Interviewer: The target is head decoration protein, with this sequence: MLNNTGIKKETYGSGKQILFAVEHQVSMGIVVDQSVGVTEETKKIAKAGTPLTGNIDARGTAFTAATTSTDSNAVGILLHDVDVTVDDNNGAILLFGFVNTNMIDDTTKAKITADVKKALPMITFAAC

The starting binder is this nanobody: EVQLVESGGRLVRTGGSLRLSCAASGYTRSNIITGWFRQAPGKEREVVAAILSIGDMGWYADSVKGRFTISRDNAKNTVYLQMNSLKPEDTAVYYCARKSLTGVMSLGSGDFDYWGQGTQVTVSS

This is the structural model for those sequences.
Amino acid sequence: MLNNTGIKKETYGSGKQILFAVEHQVSMGIVVDQSVGVTEETKKIAKAGTPLTGNIDARGTAFTAATTSTDSNAVGILLHDVDVTVDDNNGAILLFGFVNTNMIDDTTKAKITADVKKALPMITFAAC
Amino acid sequence: EVQLVESGGRLVRTGGSLRLSCAASGYTRSNIITGWFRQAPGKEREVVAAILSIGDMGWYADSVKGRFTISRDNAKNTVYLQMNSLKPEDTAVYYCARKSLTGVMSLGSGDFDYWGQGTQVTVSS
């Protein structure tokens, strides 16, 4: 459920969906820091599935990549690819939901460690 | 500043249903998590369900999935726990608790800042 003004279901990036229960999510708009991006040919792309850290109460301050080892500071998962080639850019952070790890590229999936999962109990990760 | 008051705990038979309420008073910040915890005699306090102040989705411990439903009424500043198909193992003092969403998303009892006094639920055979 949930297409009110506080929760949006928008597609970023063509055809890519990392959730397996799309209607059962809580996500919020954020600014994604350029440093989250990885080089892909001529672009710098922050990849869907990346664990992020930042302040949910100040989402205009850019979110950065979370630590992925001991006592991870992850607060959510980047929902869609975000082009940060030129600068920080708008994206969405998943706070509650159901992530299909088979839809996340291998390099990014490796960042979803046991410590990240421990920091994000309200997100279910499954290979489906 | 924030005061949480649980209500609705009582004696019920196995298979019965019960609804707990957690009314918050005082000023509260947006972007919070409300959780229900329980503590049986001689056991550690454990989280059973949690809900974000945004959205309507509840998180549930495996032991209560499919039987308990957490919900929220923001107009009344109240969070509910509907407990169905109750078992003797559900006998415990139930506490509601609150934390802010800033910085920490884990659901350990040590991560919550505000606690109610608890309400006793007893499930008889």
């Amino acid at each position: 459920m949930l297409n009110n003004t506080g929760i949006k279901k928008e597609t970023y990036g063509s055809g890519k969906q990392i959730l397996f229960a799309v209607e059962h999510q809580v996500s919020m708009g954020i600014v994604v820091d350029q440093s989250v991006g990885v080089t892909e040919e001529t672009k710098k792309i922050a990849k869907a599935g990346t664990p992020l850290t930042g302040n949910i109460d100040a989402r205009g301050t850019a979110f950065t990549a979370a630590t992925t080892s001991t006592d991870s500071n992850a607060v959510g998962i980047l929902l869609h690819d975000v082009d940060v080639t030129v600068d920080d850019n708008n994206g969405a952070i998943l706070l509650f939901g159901f992530v299909n790890t088979n839809m996340i590229d291998d390099t990014t999936k490796a960042k979803i460690t046991a410590d990240v999962k421990k920091a994000l109990p309200m997100i279910t990760f499954a290979a489906c | 500043e924030v005061q949480l008051v649980e209500s609705g705990g009582r004696l019920v038979r196995t298979g019965g249903s019960l609804r707990l309420s957690c009314a918050a008073s005082g000023y509260t910040r947006s972007n919070i998590i409300t959780g229900w915890f329980r503590q049986a005699p001689g056991k550690e306090r454990e989280v059973v369900a949690a809900i974000l102040s945004i959205g309507d989705m509840g998180w549930y411990a495996d032991s209560v999935k499919g039987r308990f439903t957490i919900s929220r009424d923001n107009a009344k500043n109240t969070v509910y726990l509907q407990m169905n198909s109750l078992k003797p193992e559900d006998t415990a003092v139930y506490y509601c608790a609150r934390k802010s969403l800033t910085g920490v998303m884990s659901l350990g009892s040590g991560d919550f800042d505000y606690w109610g006094q608890g309400t006793q639920v007893t499930v008889s055979s």

Designer: Every structure and outcome here is a computed prediction, not a measurement.

Interviewer: The binder's Gly103, in CDR3, grazes target Val75. Would Gly103Ala be worth keeping?

Designer: No, predicted binding declines, so the start remains the running best. The design has no reliable pose to inspect, but the loop may need glycine's flexibility or lack room for a methyl group.

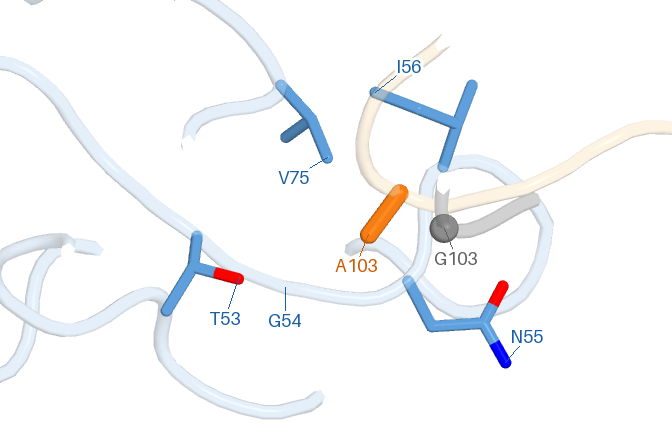
Gly103Ala is laid onto the earlier pose near target Ile56 and Val75, with the old side chain gray, the new one orange and target residues blue. Only one of the repeated predictions is pictured each time, with dashes for its possible hydrogen bonds; the text goes by what most predictions agree on, which may be fewer bonds.

Interviewer: In CDR2, Trp59 hydrogen-bonds to the backbone of target Pro121 and rests against Met122. In CDR3, Ser106 brushes target Ala119 and Pro121. Is Trp59Val/Ser106Trp bad news for binding?

Designer: Yes, predicted binding is far worse, and no convincing pose emerges. Valine's side chain cannot supply tryptophan's hydrogen bond or broad surface, which is a plausible cause, though this design does not separate the two mutations.

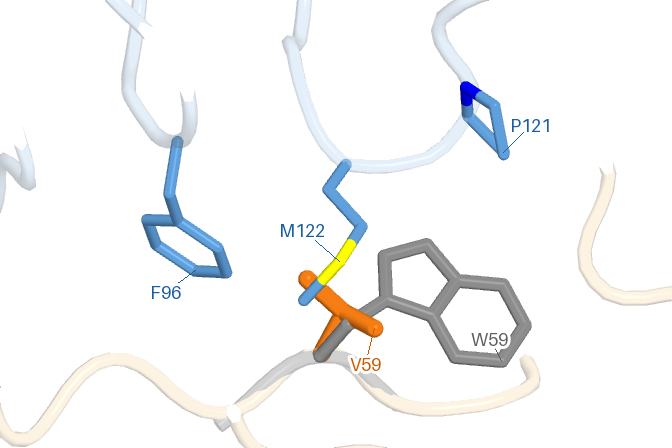
Trp59Val is laid onto the earlier pose beside target Phe96, Pro121 and Met122.

Interviewer: Is the binder improved by Ser106Gly, at that same light contact with target Ala119 and Pro121?

Designer: It appears so: predicted binding improves, making this the running best. Glycine touches the same residues just as lightly, so the contacts do not explain the gain.

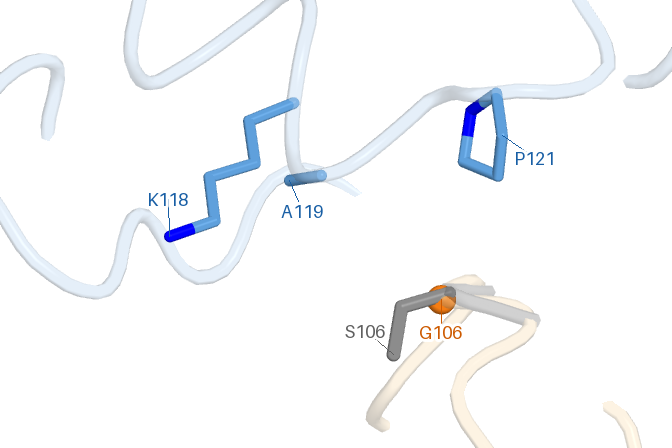
Ser106Gly is shown near target Lys118, Ala119 and Pro121.

Interviewer: Met57 in CDR2 lies against target His24, Val26 and Phe96. What is the expected outcome of Met57Ile?

Designer: Probably much weaker binding, with no dependable pose. Isoleucine branches close to the backbone and has less reach than methionine, so it may fit this patch poorly.

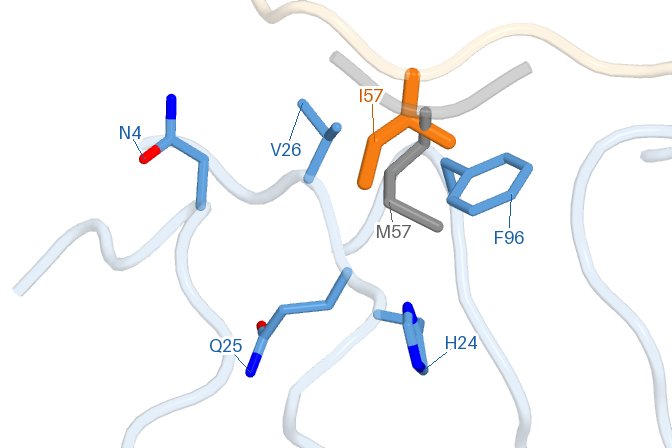
Met57Ile is shown with target His24, Val26 and Phe96.

Interviewer: Ile32 in CDR1 has no consistent target contact, while Leu101 in CDR3 meets target Ile56. Would Ile32Tyr/Leu101Phe be worth adopting?

Designer: Yes, modelled binding improves, and both join the running best. Tyr32 also lacks a steady contact, but Phe101 reaches target Leu95 as well as Ile56, and the binder's Leu52 now meets Leu95 too. Broader hydrophobic packing may help, although neither mutation can take the credit alone.

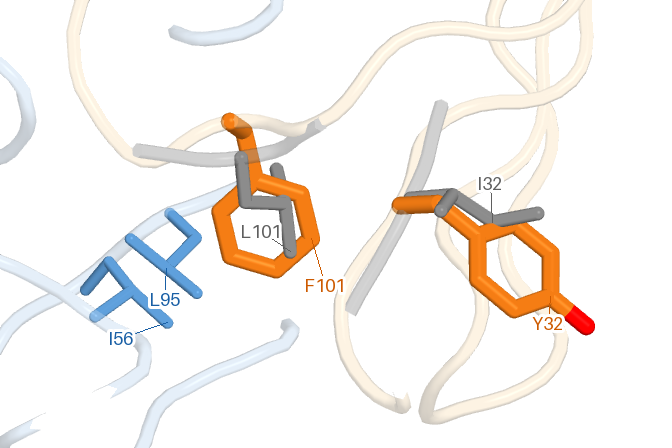
Ile32Tyr/Leu101Phe is shown with target Ile56 and Leu95.

Interviewer: Ile54 in CDR2 sits against target Val26 and Met28. Is Ile54Leu bad news?

Designer: Yes, predicted binding weakens. Leucine keeps both partners, but the binder's Met57 loses its contact with target Val26. Moving the branch point may disturb the neighbouring packing even though size and hydrophobicity stay alike.

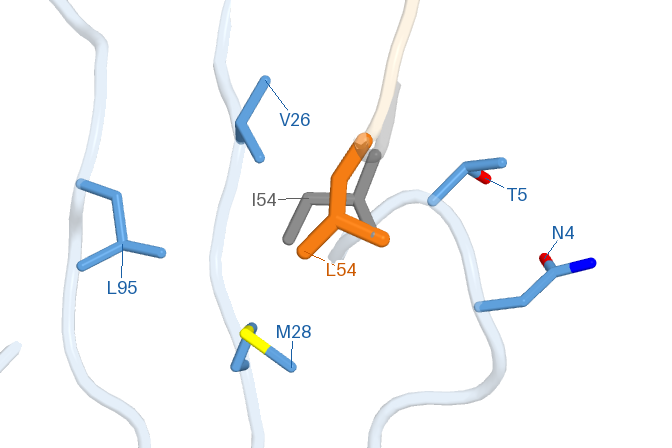
Ile54Leu is shown with target Val26, Met28 and Leu95.

Interviewer: Trp59 engages target Pro121 and Met122, and Thr102 in CDR3 rests on target Asn55 and Asp57. Does Trp59Val/Thr102Ser improve the binder?

Designer: It appears not; computed binding worsens sharply, and the pose is uncertain. Both designs containing Trp59Val fare badly, which casts suspicion on the loss of tryptophan, but removing threonine's methyl group could also matter.

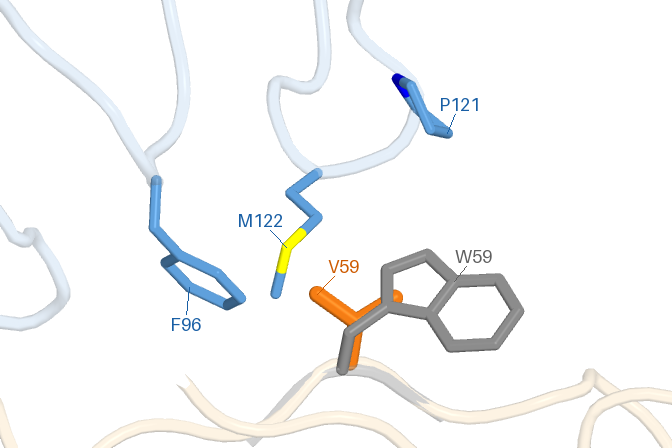
Trp59Val is overlaid on the earlier pose near target Phe96, Pro121 and Met122.

Interviewer: Ala50 in CDR2 only just reaches target Met122. What is expected from Ala50Phe?

Designer: Probably greatly diminished binding. The binder cannot be placed with confidence, and my inference is that a phenyl ring crowds a space suited to a methyl group.

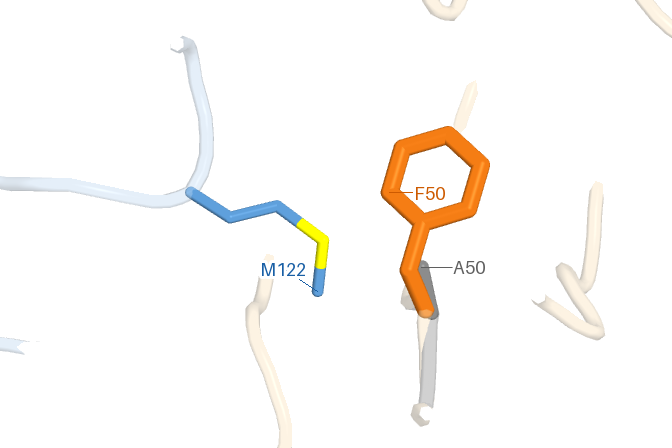
Ala50Phe is laid onto the earlier pose beside target Met122.

Interviewer: Arg29 in CDR1 forms a salt bridge with target Asp57, and Gly58 in CDR2 skims target Phe96. Would Arg29Lys/Gly58Arg be worth keeping?

Designer: No, predicted binding falls steeply, leaving no trustworthy pose. Lysine keeps the positive charge but changes its reach and hydrogen-bonding geometry, while arginine at 58 adds bulk and charge beside an aromatic ring. Either could be responsible.

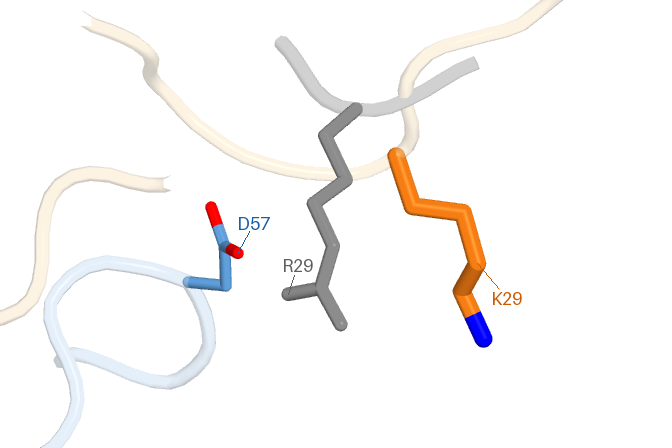
Arg29Lys is laid onto the earlier pose beside target Asp57.

Interviewer: Back at Ile54, against target Val26 and Met28, is Ile54Trp bad news?

Designer: Yes, very bad news for predicted binding, and no clear pose results. Taken with the leucine design, this suggests that the site selects for isoleucine's shape, and that hydrophobicity alone is not enough.

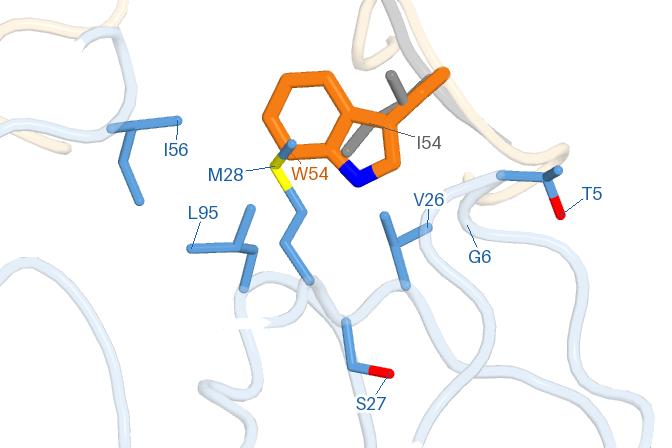
Ile54Trp is laid onto the earlier pose among target Val26, Met28, Ile56 and Leu95.

Interviewer: Met57 contacts target His24, Val26 and Phe96, and Phe101 contacts target Ile56 and Leu95. Is the binder improved by Met57Phe/Phe101Val?

Designer: It appears so in the predictions, and this becomes the running best. Phe57 lies against target His24, Gln25 and Phe96, Val101 keeps only target Ile56, and the binder's Ile33 picks up target Met122. An aromatic ring may suit the histidine and phenylalanine beside it, but the two mutations' contributions cannot be separated.

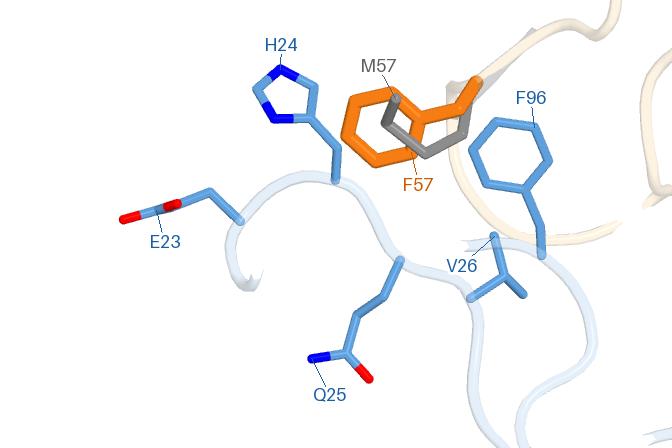
Met57Phe is shown with target His24, Gln25 and Phe96.

Interviewer: With Val101 resting on target Ile56, what is the expected outcome of Val101Leu?

Designer: Probably improved binding, so the running best regains the starting residue here. Target Ile56 remains its only packing partner. Leucine's extra reach may give a snugger fit than valine, though the contacts alone do not show why it is favored.

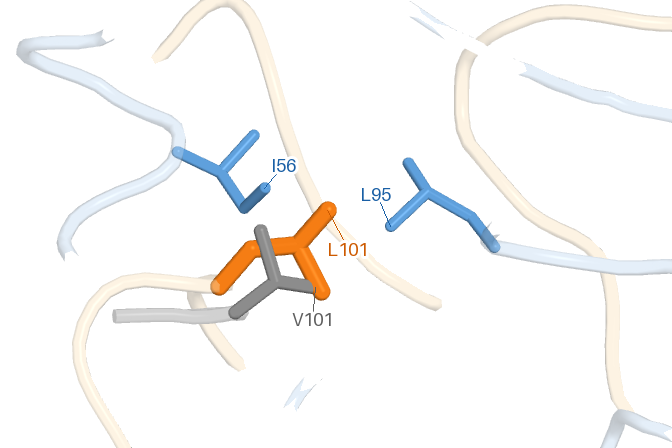
Val101Leu is shown with target Ile56 and Leu95.

Interviewer: Gly106 lightly brushes target Ala119 and Pro121. Would Gly106Trp be worth adopting?

Designer: Not especially; predicted binding barely changes, so glycine stays. Tryptophan lies against target Asp71 and Ala119, the binder's Leu101 gains a backbone-to-backbone hydrogen bond with target Ile56, and its Thr102 gains contact with target Asn55. However, the binder's Met105 loses target Leu120, and these changes may offset one another. Tolerance of tryptophan here also points toward Trp59Val as the trouble in Trp59Val/Ser106Trp, although the surrounding sequence differs.

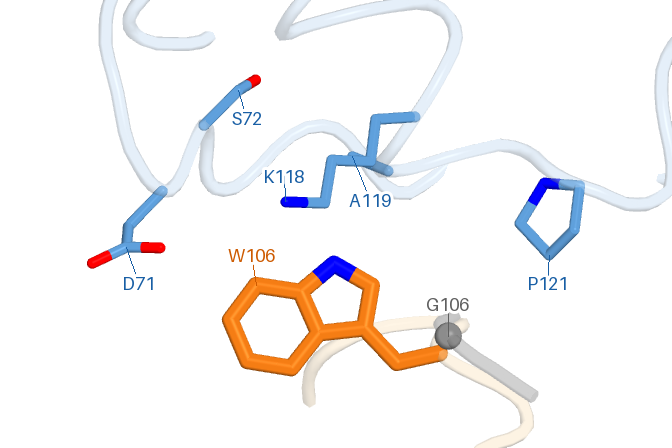
Gly106Trp is shown with target Asp71, Ala119 and Pro121.

Interviewer: Asn31 in CDR1 touches target Ile56 and hydrogen-bonds to Asp57. Is Asn31Val bad news?

Designer: Yes, modelled binding is much weaker. Valine meets target Met28 and Ile56, and its backbone hydrogen-bonds to Asp57, but its side chain cannot. The added packing probably fails to make up for taking a polar partner away from that carboxylate.

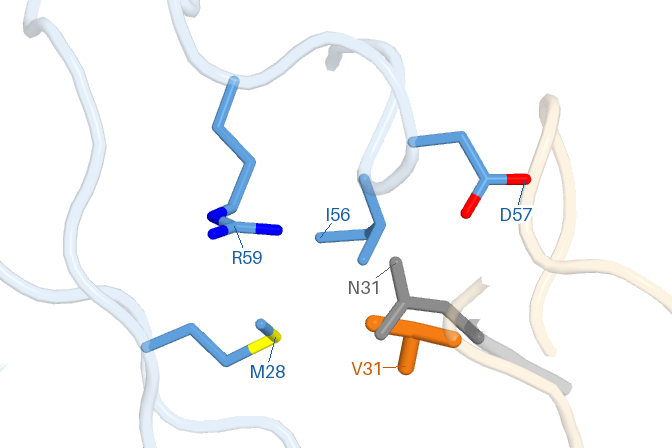
Asn31Val is shown with target Met28, Ile56 and Asp57.

Interviewer: Leu107 in CDR3 leans on target Pro121. Does Leu107Asp improve the binder?

Designer: It appears not; predicted binding drops a long way. Aspartate finds no stable contact and the pose shifts. The binder's Thr102 loses target Asp57, and its Met105 loses target Val75 and Leu120. A charge is a poor match for proline's nonpolar ring, and leucine may help hold the rest of the loop in place.

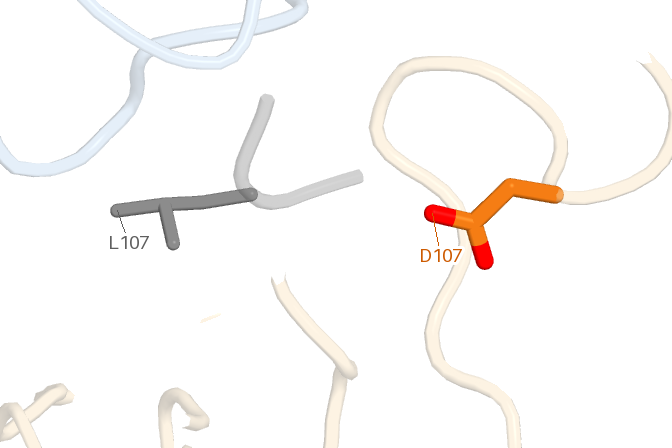
Leu107Asp is shown with the old binder laid onto the new pose and no target residue close enough to draw.

Interviewer: Val104, also in CDR3, makes no lasting contact with the target. What is expected from Val104Gly?

Designer: Probably stronger binding, and it joins the running best. Glycine grazes target Val75, while the binder's Thr102 loses its packing against target Asp57. Those contacts hardly explain a gain; perhaps glycine lets the loop adopt a less strained shape.

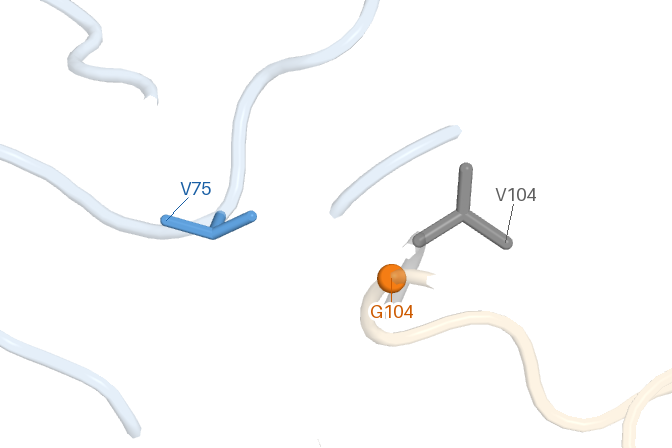
Val104Gly is shown beside target Val75.

Interviewer: Gly58 makes only glancing contact with target Phe96. Would Gly58Met be worth keeping?

Designer: No, computed binding declines severely, with no reliable pose. This time the mutation at 58 stands alone, suggesting that the position needs glycine's small size or backbone freedom. That would also fit the result for Arg29Lys/Gly58Arg.

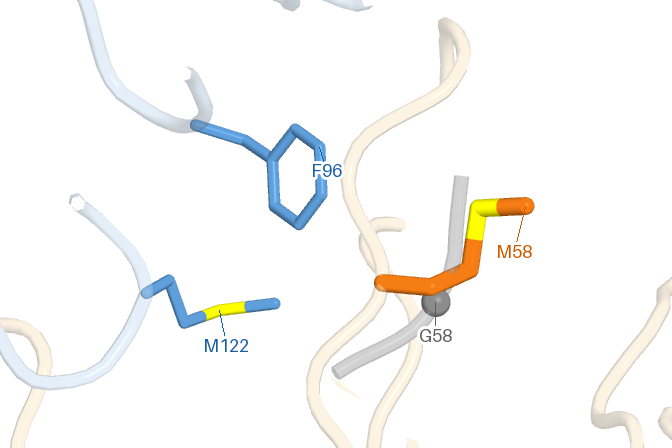
Gly58Met is laid onto the earlier pose near target Phe96 and Met122.

Interviewer: Which design is best overall?

Designer: The one carrying Ile32Tyr/Met57Phe/Val104Gly/Ser106Gly relative to the start. Its predicted binding is far better, and its interface is modelled with confidence. Its sequence is: EVQLVESGGRLVRTGGSLRLSCAASGYTRSNYITGWFRQAPGKEREVVAAILSIGDFGWYADSVKGRFTISRDNAKNTVYLQMNSLKPEDTAVYYCARKSLTGGMGLGSGDFDYWGQGTQVTVSS

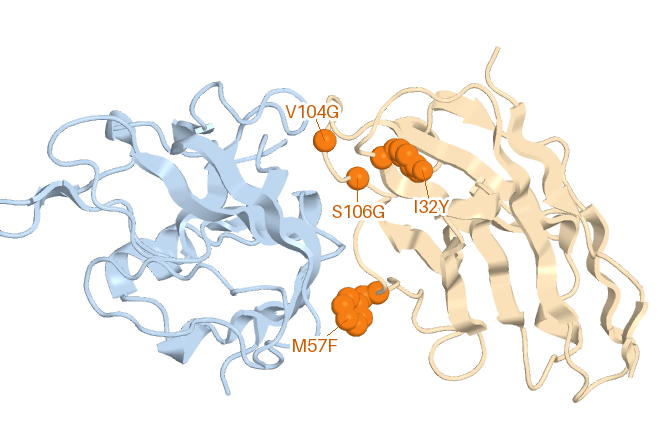
The whole final complex shows the target in pale blue and the binder in pale orange, with side chains that differ from the start as orange spheres.

Interviewer: What does this target want from a binder?

Designer: The predictions favor closely fitted hydrophobic side chains with a few specific polar partners. In CDR2, Leu52 covers target Val26, Leu95 and Met122, Ile54 fits target Val26 and Met28, and aromatic Phe57 meets target His24, Gln25 and Phe96. The binder's Trp59 hydrogen-bonds to the backbone of target Pro121 and, along with Ile33 of CDR1, presses against target Met122.

In CDR3, the favored contacts are nonpolar: Leu101 on target Ile56, Met105 on target Val75 and Leu120, and Leu107 on target Pro121. CDR1 supplies the polar partners for target Asp57, through a salt bridge from Arg29 and a hydrogen bond from Asn31.

The predictions also favor keeping the binder small at certain positions, with alanine at 50 and glycine at 58, 103 and 104. At 106, glycine is preferred to serine, though tryptophan does about as well. They argue against adding bulk at 50 or 58, reshaping Ile54, putting isoleucine at 57, making 31 nonpolar, placing a negative charge at 107 and, on the evidence of paired mutations, giving up Trp59.